Target, an Fe2OG dioxygenase domain-containing protein: MSAVAQGLDRYDWARIEQQLDAEGWALLPALFTPTQARELAQRLDNHKGDGNANGVHRLPTPAGQGERASLDAPMPTALAGLQAALHARLEALAQTWAQRLGRDTHSLPPALPNPAMIHRLRADDSHPLEYDADESAFPLRLVALLTAPGHDFTGGEFVMTEQRPRQQSRPLVLPLALGDAALIAAAHRPIRGAQGDYRATLRHAISRVRSGVRVGLELPLGPL

Starting minibinder: GRIIGVELLDFRRNRDDRDRDRDRDDRDLARIRLRRDENDPPIEFFIDLDDDDDDDDDEILFNGGDDIVRVRIDRDRFRRRRR

In silico complex, binder last:
């Protein structure tokens, strides 16, 4: 792997890590080319007698809306390489976050890597606000947009909220175009305050699609 | 578009319970609208009121961009309203 994983070198990782520490998310613009994005999105359509041949496993969807599948038999080599490269690149930051959050990082027996997931949302579909409650997981994950806003769909914004202790949740919309990705906190991030570190909770949602078809990717980055 | 307001619109029941746990088959969703400046349509997203946080009296407060807007969702009152 892979042209996608090798493309990670073009980003300014010092700025990305600073952004992750400051805000809990960071953009990776054009991580996928439009061709790569469309090929990944089409995996939900390649069901002609070969869900196993395409390595998809259907998953329950939030609130019963849309379609969701894992890419786990086998995960596409491009995504497996990307997963490994992001894990390696972000491991030091992730360990620092775990320590500052007071998490137990003792190793459990090795687990299989969590697979990439693809979802498809049509008009009136959405994904409700959520976060990854698994405290043994890597504290960051990748999300990506595989269809073109304004062209393939309307609505379907990627919404994040951040809640700090005794403060309001702050909503924002990540400005994703076709092929863009972002790193996001999976659940929590440490914040340095005047009296030491505290925890903010980050959640994400996909807003109601108004028209067309939105396809997105989520890539967990493994265990710590 | 900049977010300029936040509203709780209504509640919607979860219609698909294929991911069953014995006591959590039906979930109620709070529908939230984010208003953006007048060139962008509003955004509607949902909050699952029975997610993995077990606190009974969660209040959800939002900062609506440059203007602070407060929306409180009392899960106990929500549960009574949906009976």
């Amino acid at each position: 792997m892979s042209a996608v994983a090798q493309g990670l070198d073009r980003y300014d990782w010092a700025r990305i890590e600073q952004q992750l520490d400051a805000e809990g998310w960071a953009l990776l613009p054009a991580l996928f080319t439009p061709t790569q994005a469309r090929e990944l999105a089409q995996r939900l359509d390649n069901h002609k007698g070969d869900g196993n041949a395409n390595g998809v496993h259907r998953l329950p969807t939030p609130a019963g809306q849309g379609e969701r599948a894992s890419l786990d038999a086998p995960m596409p080599t491009a995504l497996a390489g990307l997963q490994a490269a992001l894990h390696a690149r972000l491991e030091a930051l992730a360990q620092t976050w775990a320590q500052r959050l007071g998490r137990d990082t003792h190793s459990l027996p090795p687990a299989l890597p969590n697979p990439a997931m693809i979802h498809r949302l049509r008009a009136d579909d959405s994904h409700p606000l959520e976060y990854d409650a698994d405290e043994s997981a890597f504290p960051l994950r990748l999300v990506a947009l595989l269809t073109a806003p304004g062209h393939d769909f309307t609505g379907g914004e990627f919404v994040m909220t951040e809640q700090r202790p005794r403060q309001q949740s702050r909503p924002l919309v990540l400005p994703l175009a076709l092929g863009d990705a972002a790193l996001i906190a999976a659940a929590h991030r440490p914040i340095r305050g005047a009296q030491g570190d505290y925890r903010a909770t980050l959640r994400h949602a996909i807003s109601r699609v108004r028209s067309g078809v939105r396809v997105g990717l989520e890539l967990p980055l493994g265990p710590l | 578009g900049r977010i300029i307001g936040v509203e709780l619109l209504d509640f919607r029941r979860n219609r698909d319970d294929r991911d069953r746990d014995r006591d959590r088959d039906d979930r109620d969703l709070a529908r939230i609208r984010l208003r953006r400046d007048e060139n962008d349509p509003p955004i509607e997203f949902f909050i699952d009121l029975d997610d993995d946080d077990d606190d009974d009296d969660d209040e959800i407060l939002f900062n609506g961009g440059d203007d602070i807007v407060r929306v409180r969702i009392d899960r106990d009152r929500f549960r009574r309203r949906r009976r």

All structures and binding outcomes here are computed predictions, not measurements.

## Candidate 1: N63Q

Here's what N63Q does to this binder: it raises predicted affinity. In the binder's fourth strand, N63 makes a backbone hydrogen bond with target S169. Glutamine keeps that bond and, being one methylene longer, also rests against target Q168 and R170, which may explain the gain. Elsewhere, binder F62 picks up target L129, while binder I3 and F46 lose target L172 and P128, respectively. N63Q becomes the current lead.

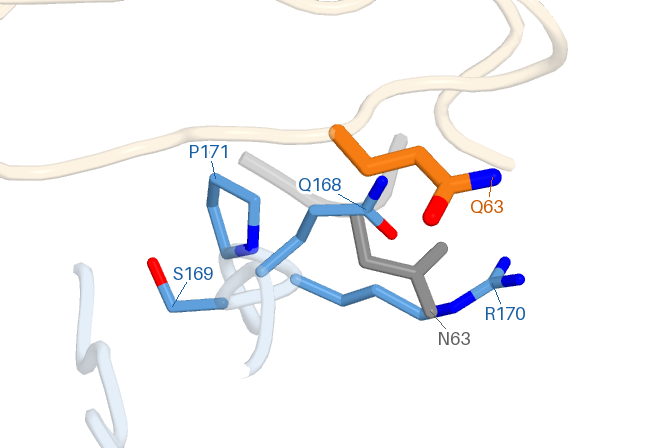
N63Q beside target Q168, S169, R170 and P171, with the old side chain in gray, the new one in orange and target residues in blue. Here and below, any dashes link polar atoms that lie close in one sampled model; a bond that most other predictions lack is treated as absent in the text.

## Candidate 2: I3L

The I3L variant, set against the current lead, is predicted to be a weaker binder. Either side chain at this loop position touches target P171, but the pose shifts, with binder N14 meeting target A63 and binder F46 meeting target P128. These contacts don't explain the loss, though isoleucine's branching may simply fit better. I3 stays.

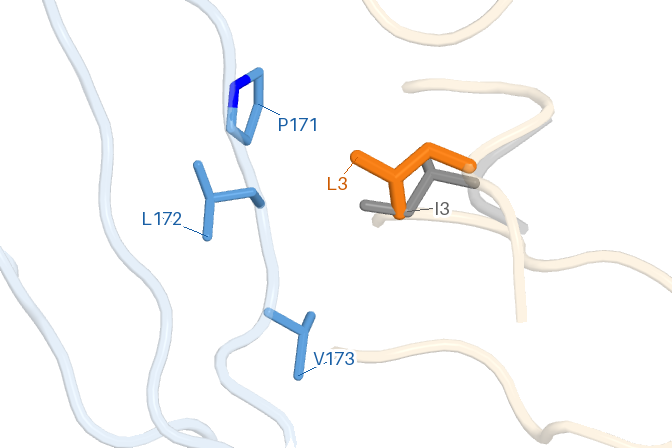
I3L with target P171, L172 and V173.

## Candidate 3: R36K and D56Q

Versus the current lead, R36K with D56Q binds about equally well in the model. Binder R36, in the second strand, forms a salt bridge with target E157 but also sits near the positive target R210. Lysine makes no lasting contact, so losing the attraction may be offset by losing the repulsion. Binder loop position 56 has no stable target contact either way. Neither edit is kept.

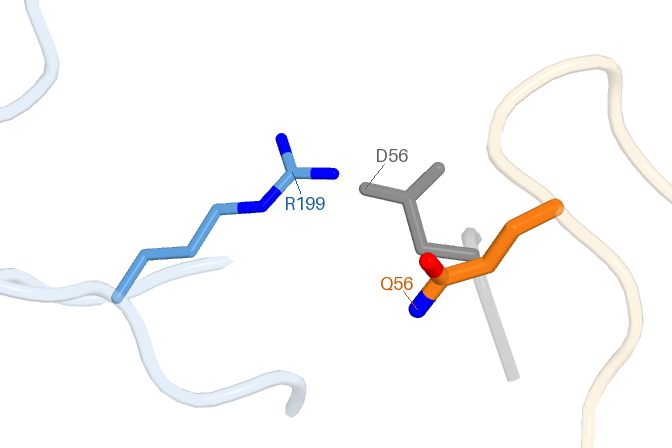
D56Q with target R199.

## Candidate 4: I43V and I47L

Carrying I43V and I47L, the binder is expected to attach more firmly. Both sit in its third strand and keep their partners: position 43 lies against target E157, and position 47 against target L129. The pose shifts, bringing binder I3 onto target L172 and binder L29 onto target P128. Binder F45 loses target A205, and binder R31 approaches the like-charged target R208.

Reshaping these hydrophobic side chains may let the strand settle better, but neither edit can be credited alone. Both join N63Q in the current lead.

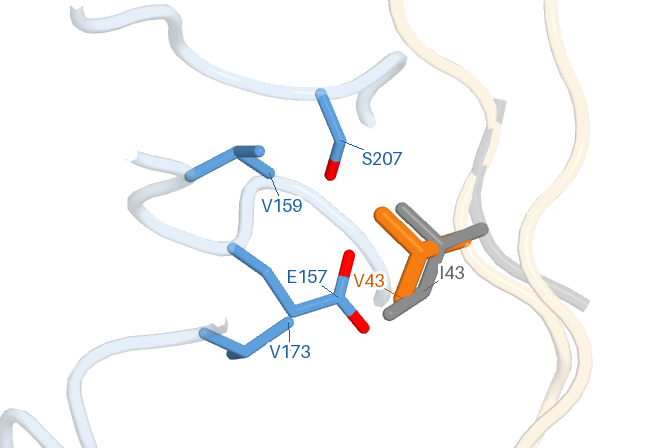
I43V with target E157, V159, V173 and S207.

## Candidate 5: L29Y and D52G

For the L29Y and D52G variant, we'd expect binding on par with the current lead's. Binder L29, in the second strand, contacts target A63 and P128. Tyrosine keeps both and adds a hydrogen bond to that alanine's backbone. In a binder loop, D52 has no lasting partner, and glycine only grazes target Y131. The new bond brings no evident benefit, perhaps because it replaces bonds to water. The lead is unchanged.

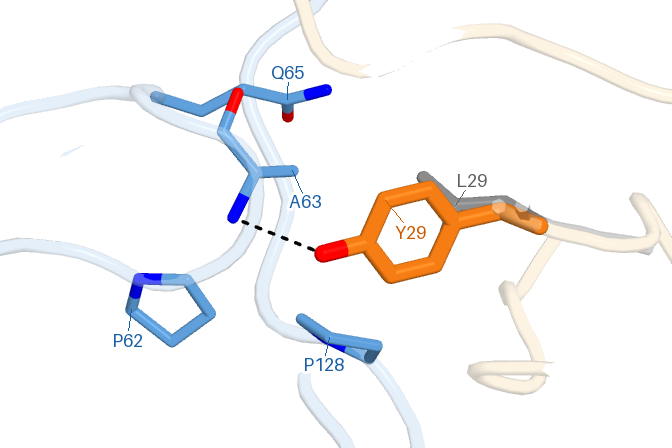
L29Y with target P62, A63, Q65 and P128.

## Candidate 6: I60F

I60F leaves predicted affinity essentially unchanged. Binder I60, in the fourth strand, only skims target Q163, S169 and R203. Phenylalanine settles against R203, a reasonable pairing of ring and arginine. However, binder D53 loses its salt bridge to that arginine and its packing against target Y131, so the changes may cancel. I60 stays.

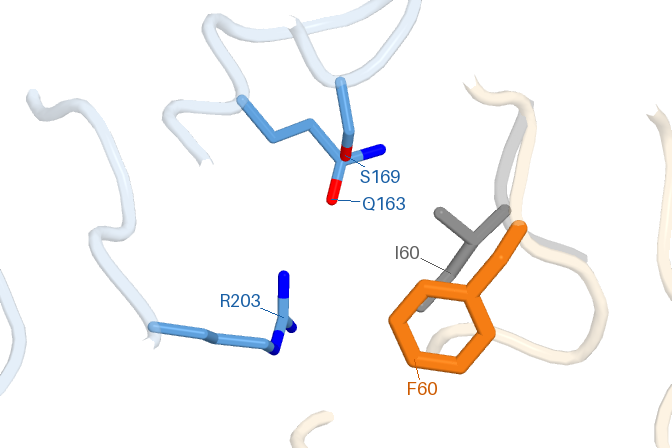
I60F with target Q163, S169 and R203.

## Candidate 7: D52G

The D52G variant, set against the current lead, is modelled as an equivalent binder. Neither residue holds a target contact from this loop position, so the carboxylate seems dispensable. That also suggests L29Y was roughly neutral in the earlier pair. The edit is not kept.

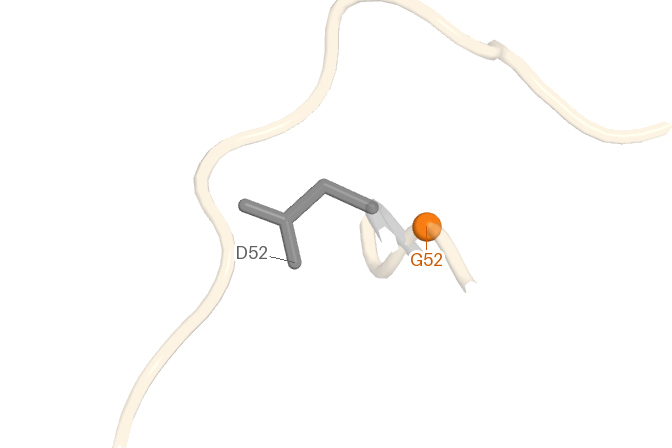
D52G, with no target residue close enough to be drawn.

## Candidate 8: L61M

Versus the current lead, L61M is predicted to bind about as well. In the binder's fourth strand, both leucine and methionine lean on target Q168 and make a backbone hydrogen bond with target S169, a bond that needs no particular side chain. Binder P41 loses touch with target R210 at no apparent cost. L61 stays.

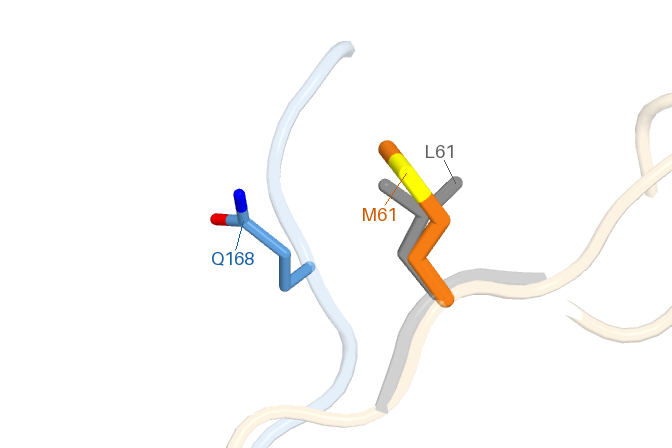
L61M with target Q168.

## Candidate 9: E44K

Carrying E44K, the binder is expected to attach far less firmly. Binder E44, in the third strand, engages target R208 through a backbone hydrogen bond, packing and a salt bridge. The lysine variant cannot be placed reliably, so its contacts are unknown. The likely problem is charge reversal, which turns attraction into repulsion just where the backbones pair. E44 stays.

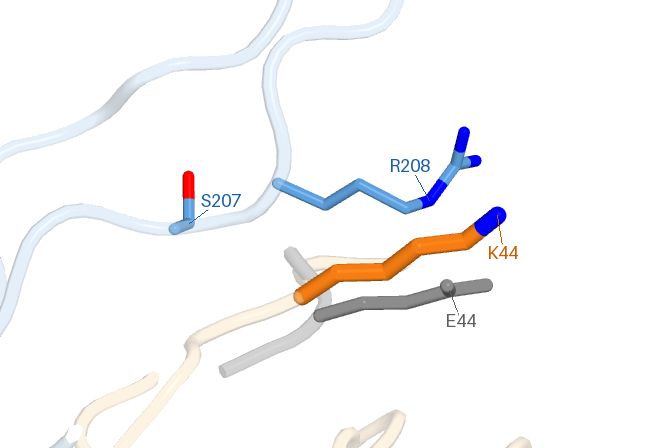
E44K laid onto the earlier design's pose, with target S207 and R208.

## Candidate 10: D25R and L61V

With D25R and L61V, we'd expect binding similar to the current lead's. Binder position 25, in the first helix, has no stable target contact with either charge. Binder V61 preserves leucine's contact with target Q168 and backbone bond with target S169. The pose shifts, and binder I3, L29 and P41 lose target L172, P128 and R210, respectively, suggesting those contacts are not essential. Neither edit is carried forward.

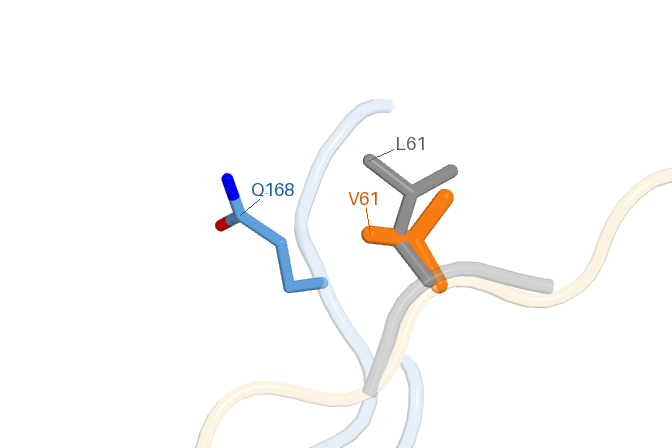
L61V with target Q168.

## Candidate 11: P41A

Here's what P41A does: it keeps predicted affinity about the same. Binder P41, in the loop before the third strand, rests on target R210, which the smaller alanine hardly reaches. Binder R15 gains a backbone hydrogen bond with target A63, while binder D53 loses its salt bridge with target R203. The proline's contact again looks optional, and the lead is unchanged.

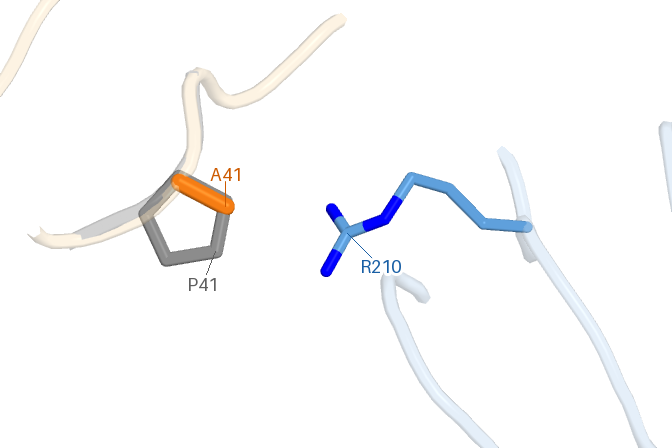
P41A with target R210.

## Candidate 12: N14R and D57N

The N14R and D57N variant comes out as the current lead's equal in predicted binding. Both positions are in binder loops. Arginine turns a glancing contact with target A63 into real packing, while position 57 just brushes target Q163 either way. Binder D54 gains a salt bridge with target R203, but binder R12 nears the positive target R208, possibly offsetting it. Neither edit is kept.

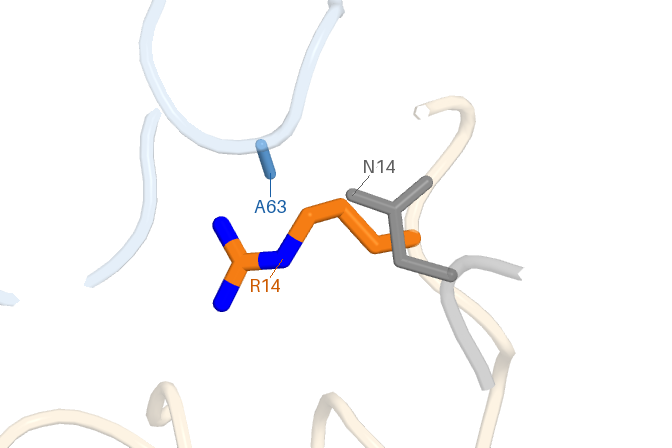
N14R with target A63.

## Candidate 13: F45M and Q63D

Versus the current lead, F45M with Q63D binds far worse in the model. Binder F45, in the third strand, covers target L129, V159 and S207, and methionine no longer reaches S207. Binder D63 keeps the backbone bond with target S169 but loses glutamine's packing against target Q168. Next door, binder F62 trades target L129 and T161 for P171.

Losing a broad aromatic face could loosen the hydrophobic patch, and the short, charged aspartate could undo glutamine's benefit. The pair doesn't reveal which matters more. Both edits are dropped.

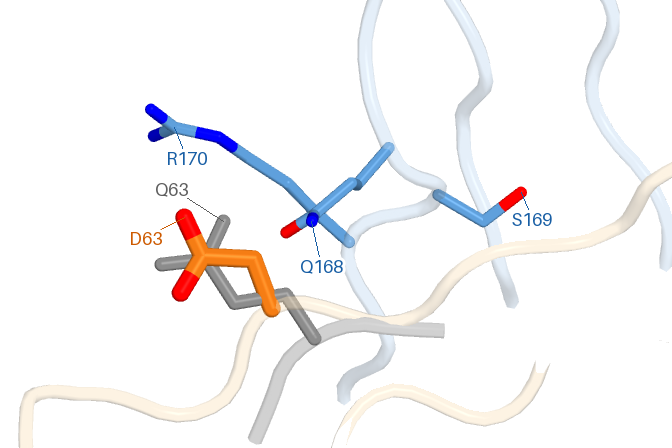
Q63D with target Q168, S169 and R170.

## Candidate 14: R12V

Carrying R12V, the binder should attach about as firmly as the current lead, according to the prediction. Binder R12, in the first strand, makes only marginal contact with target D124, and valine has no lasting contact. The opposite charges apparently contribute little in this arrangement. R12 stays.

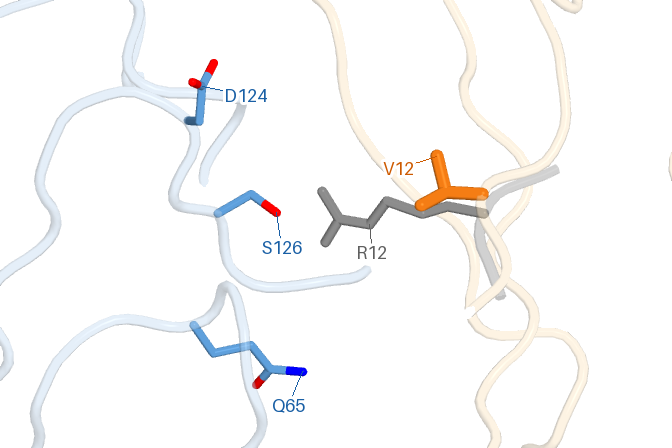
R12V with target Q65, D124 and S126.

## Candidate 15: R36Y

For R36Y, we'd expect binding to be much weaker than the current lead's. Binder R36 forms a salt bridge with target E157, whereas the tyrosine variant has no trustworthy pose. Losing that bridge is probably not the whole story, since the lysine variant lost it without a penalty. The site may need a positive charge nearby, or may not accommodate a rigid ring. R36 stays.

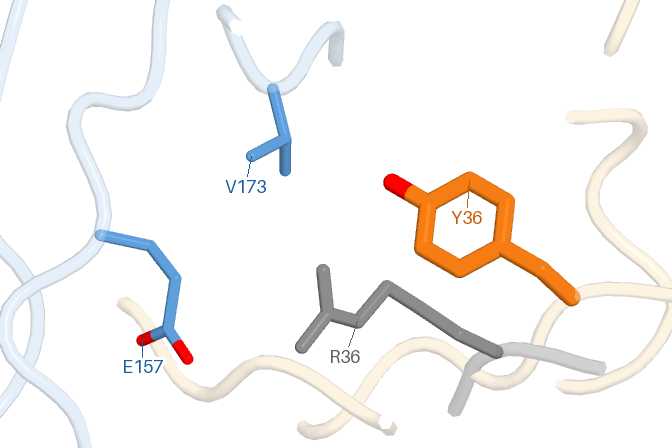
R36Y with target E157 and V173.

## What this target wants

The best design is candidate 4, combining N63Q, I43V and I47L. It has a confidently modelled interface and is predicted to bind far better than the start.

Final sequence: GRIIGVELLDFRRNRDDRDRDRDRDDRDLARIRLRRDENDPPVEFFLDLDDDDDDDDDEILFQGGDDIVRVRIDRDRFRRRRR

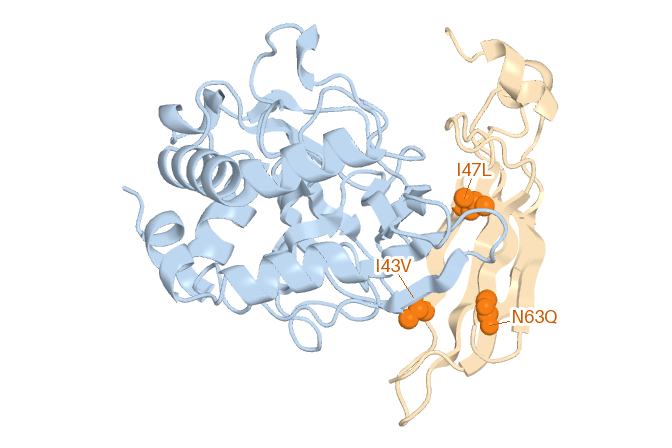
The final complex, with the target in pale blue, the binder in pale orange and side chains that differ from the start as orange spheres.

The predictions favor an interface built on the binder's third and fourth strands. Backbone hydrogen bonds link binder E44 to target R208, binder F46 to target L129, and binder positions 61 and 63 to target S169. Around them, the favored design has binder F45 and F62 sharing target L129, hydrophobic V43 and L47 as a pair, and glutamine at 63 reaching target Q168.

They also favor an acidic side chain at binder position 44, a flexible basic one at 36, and isoleucine over leucine at 3. Binder position 61 accepts several nonpolar side chains, and the edits tried at 12, 14, 25, 29, 41, 52, 56, 57 and 60 make little predicted difference, even when they add contacts. The changes to avoid are a positive charge facing target R208 from binder position 44, tyrosine at 36, and F45M combined with Q63D.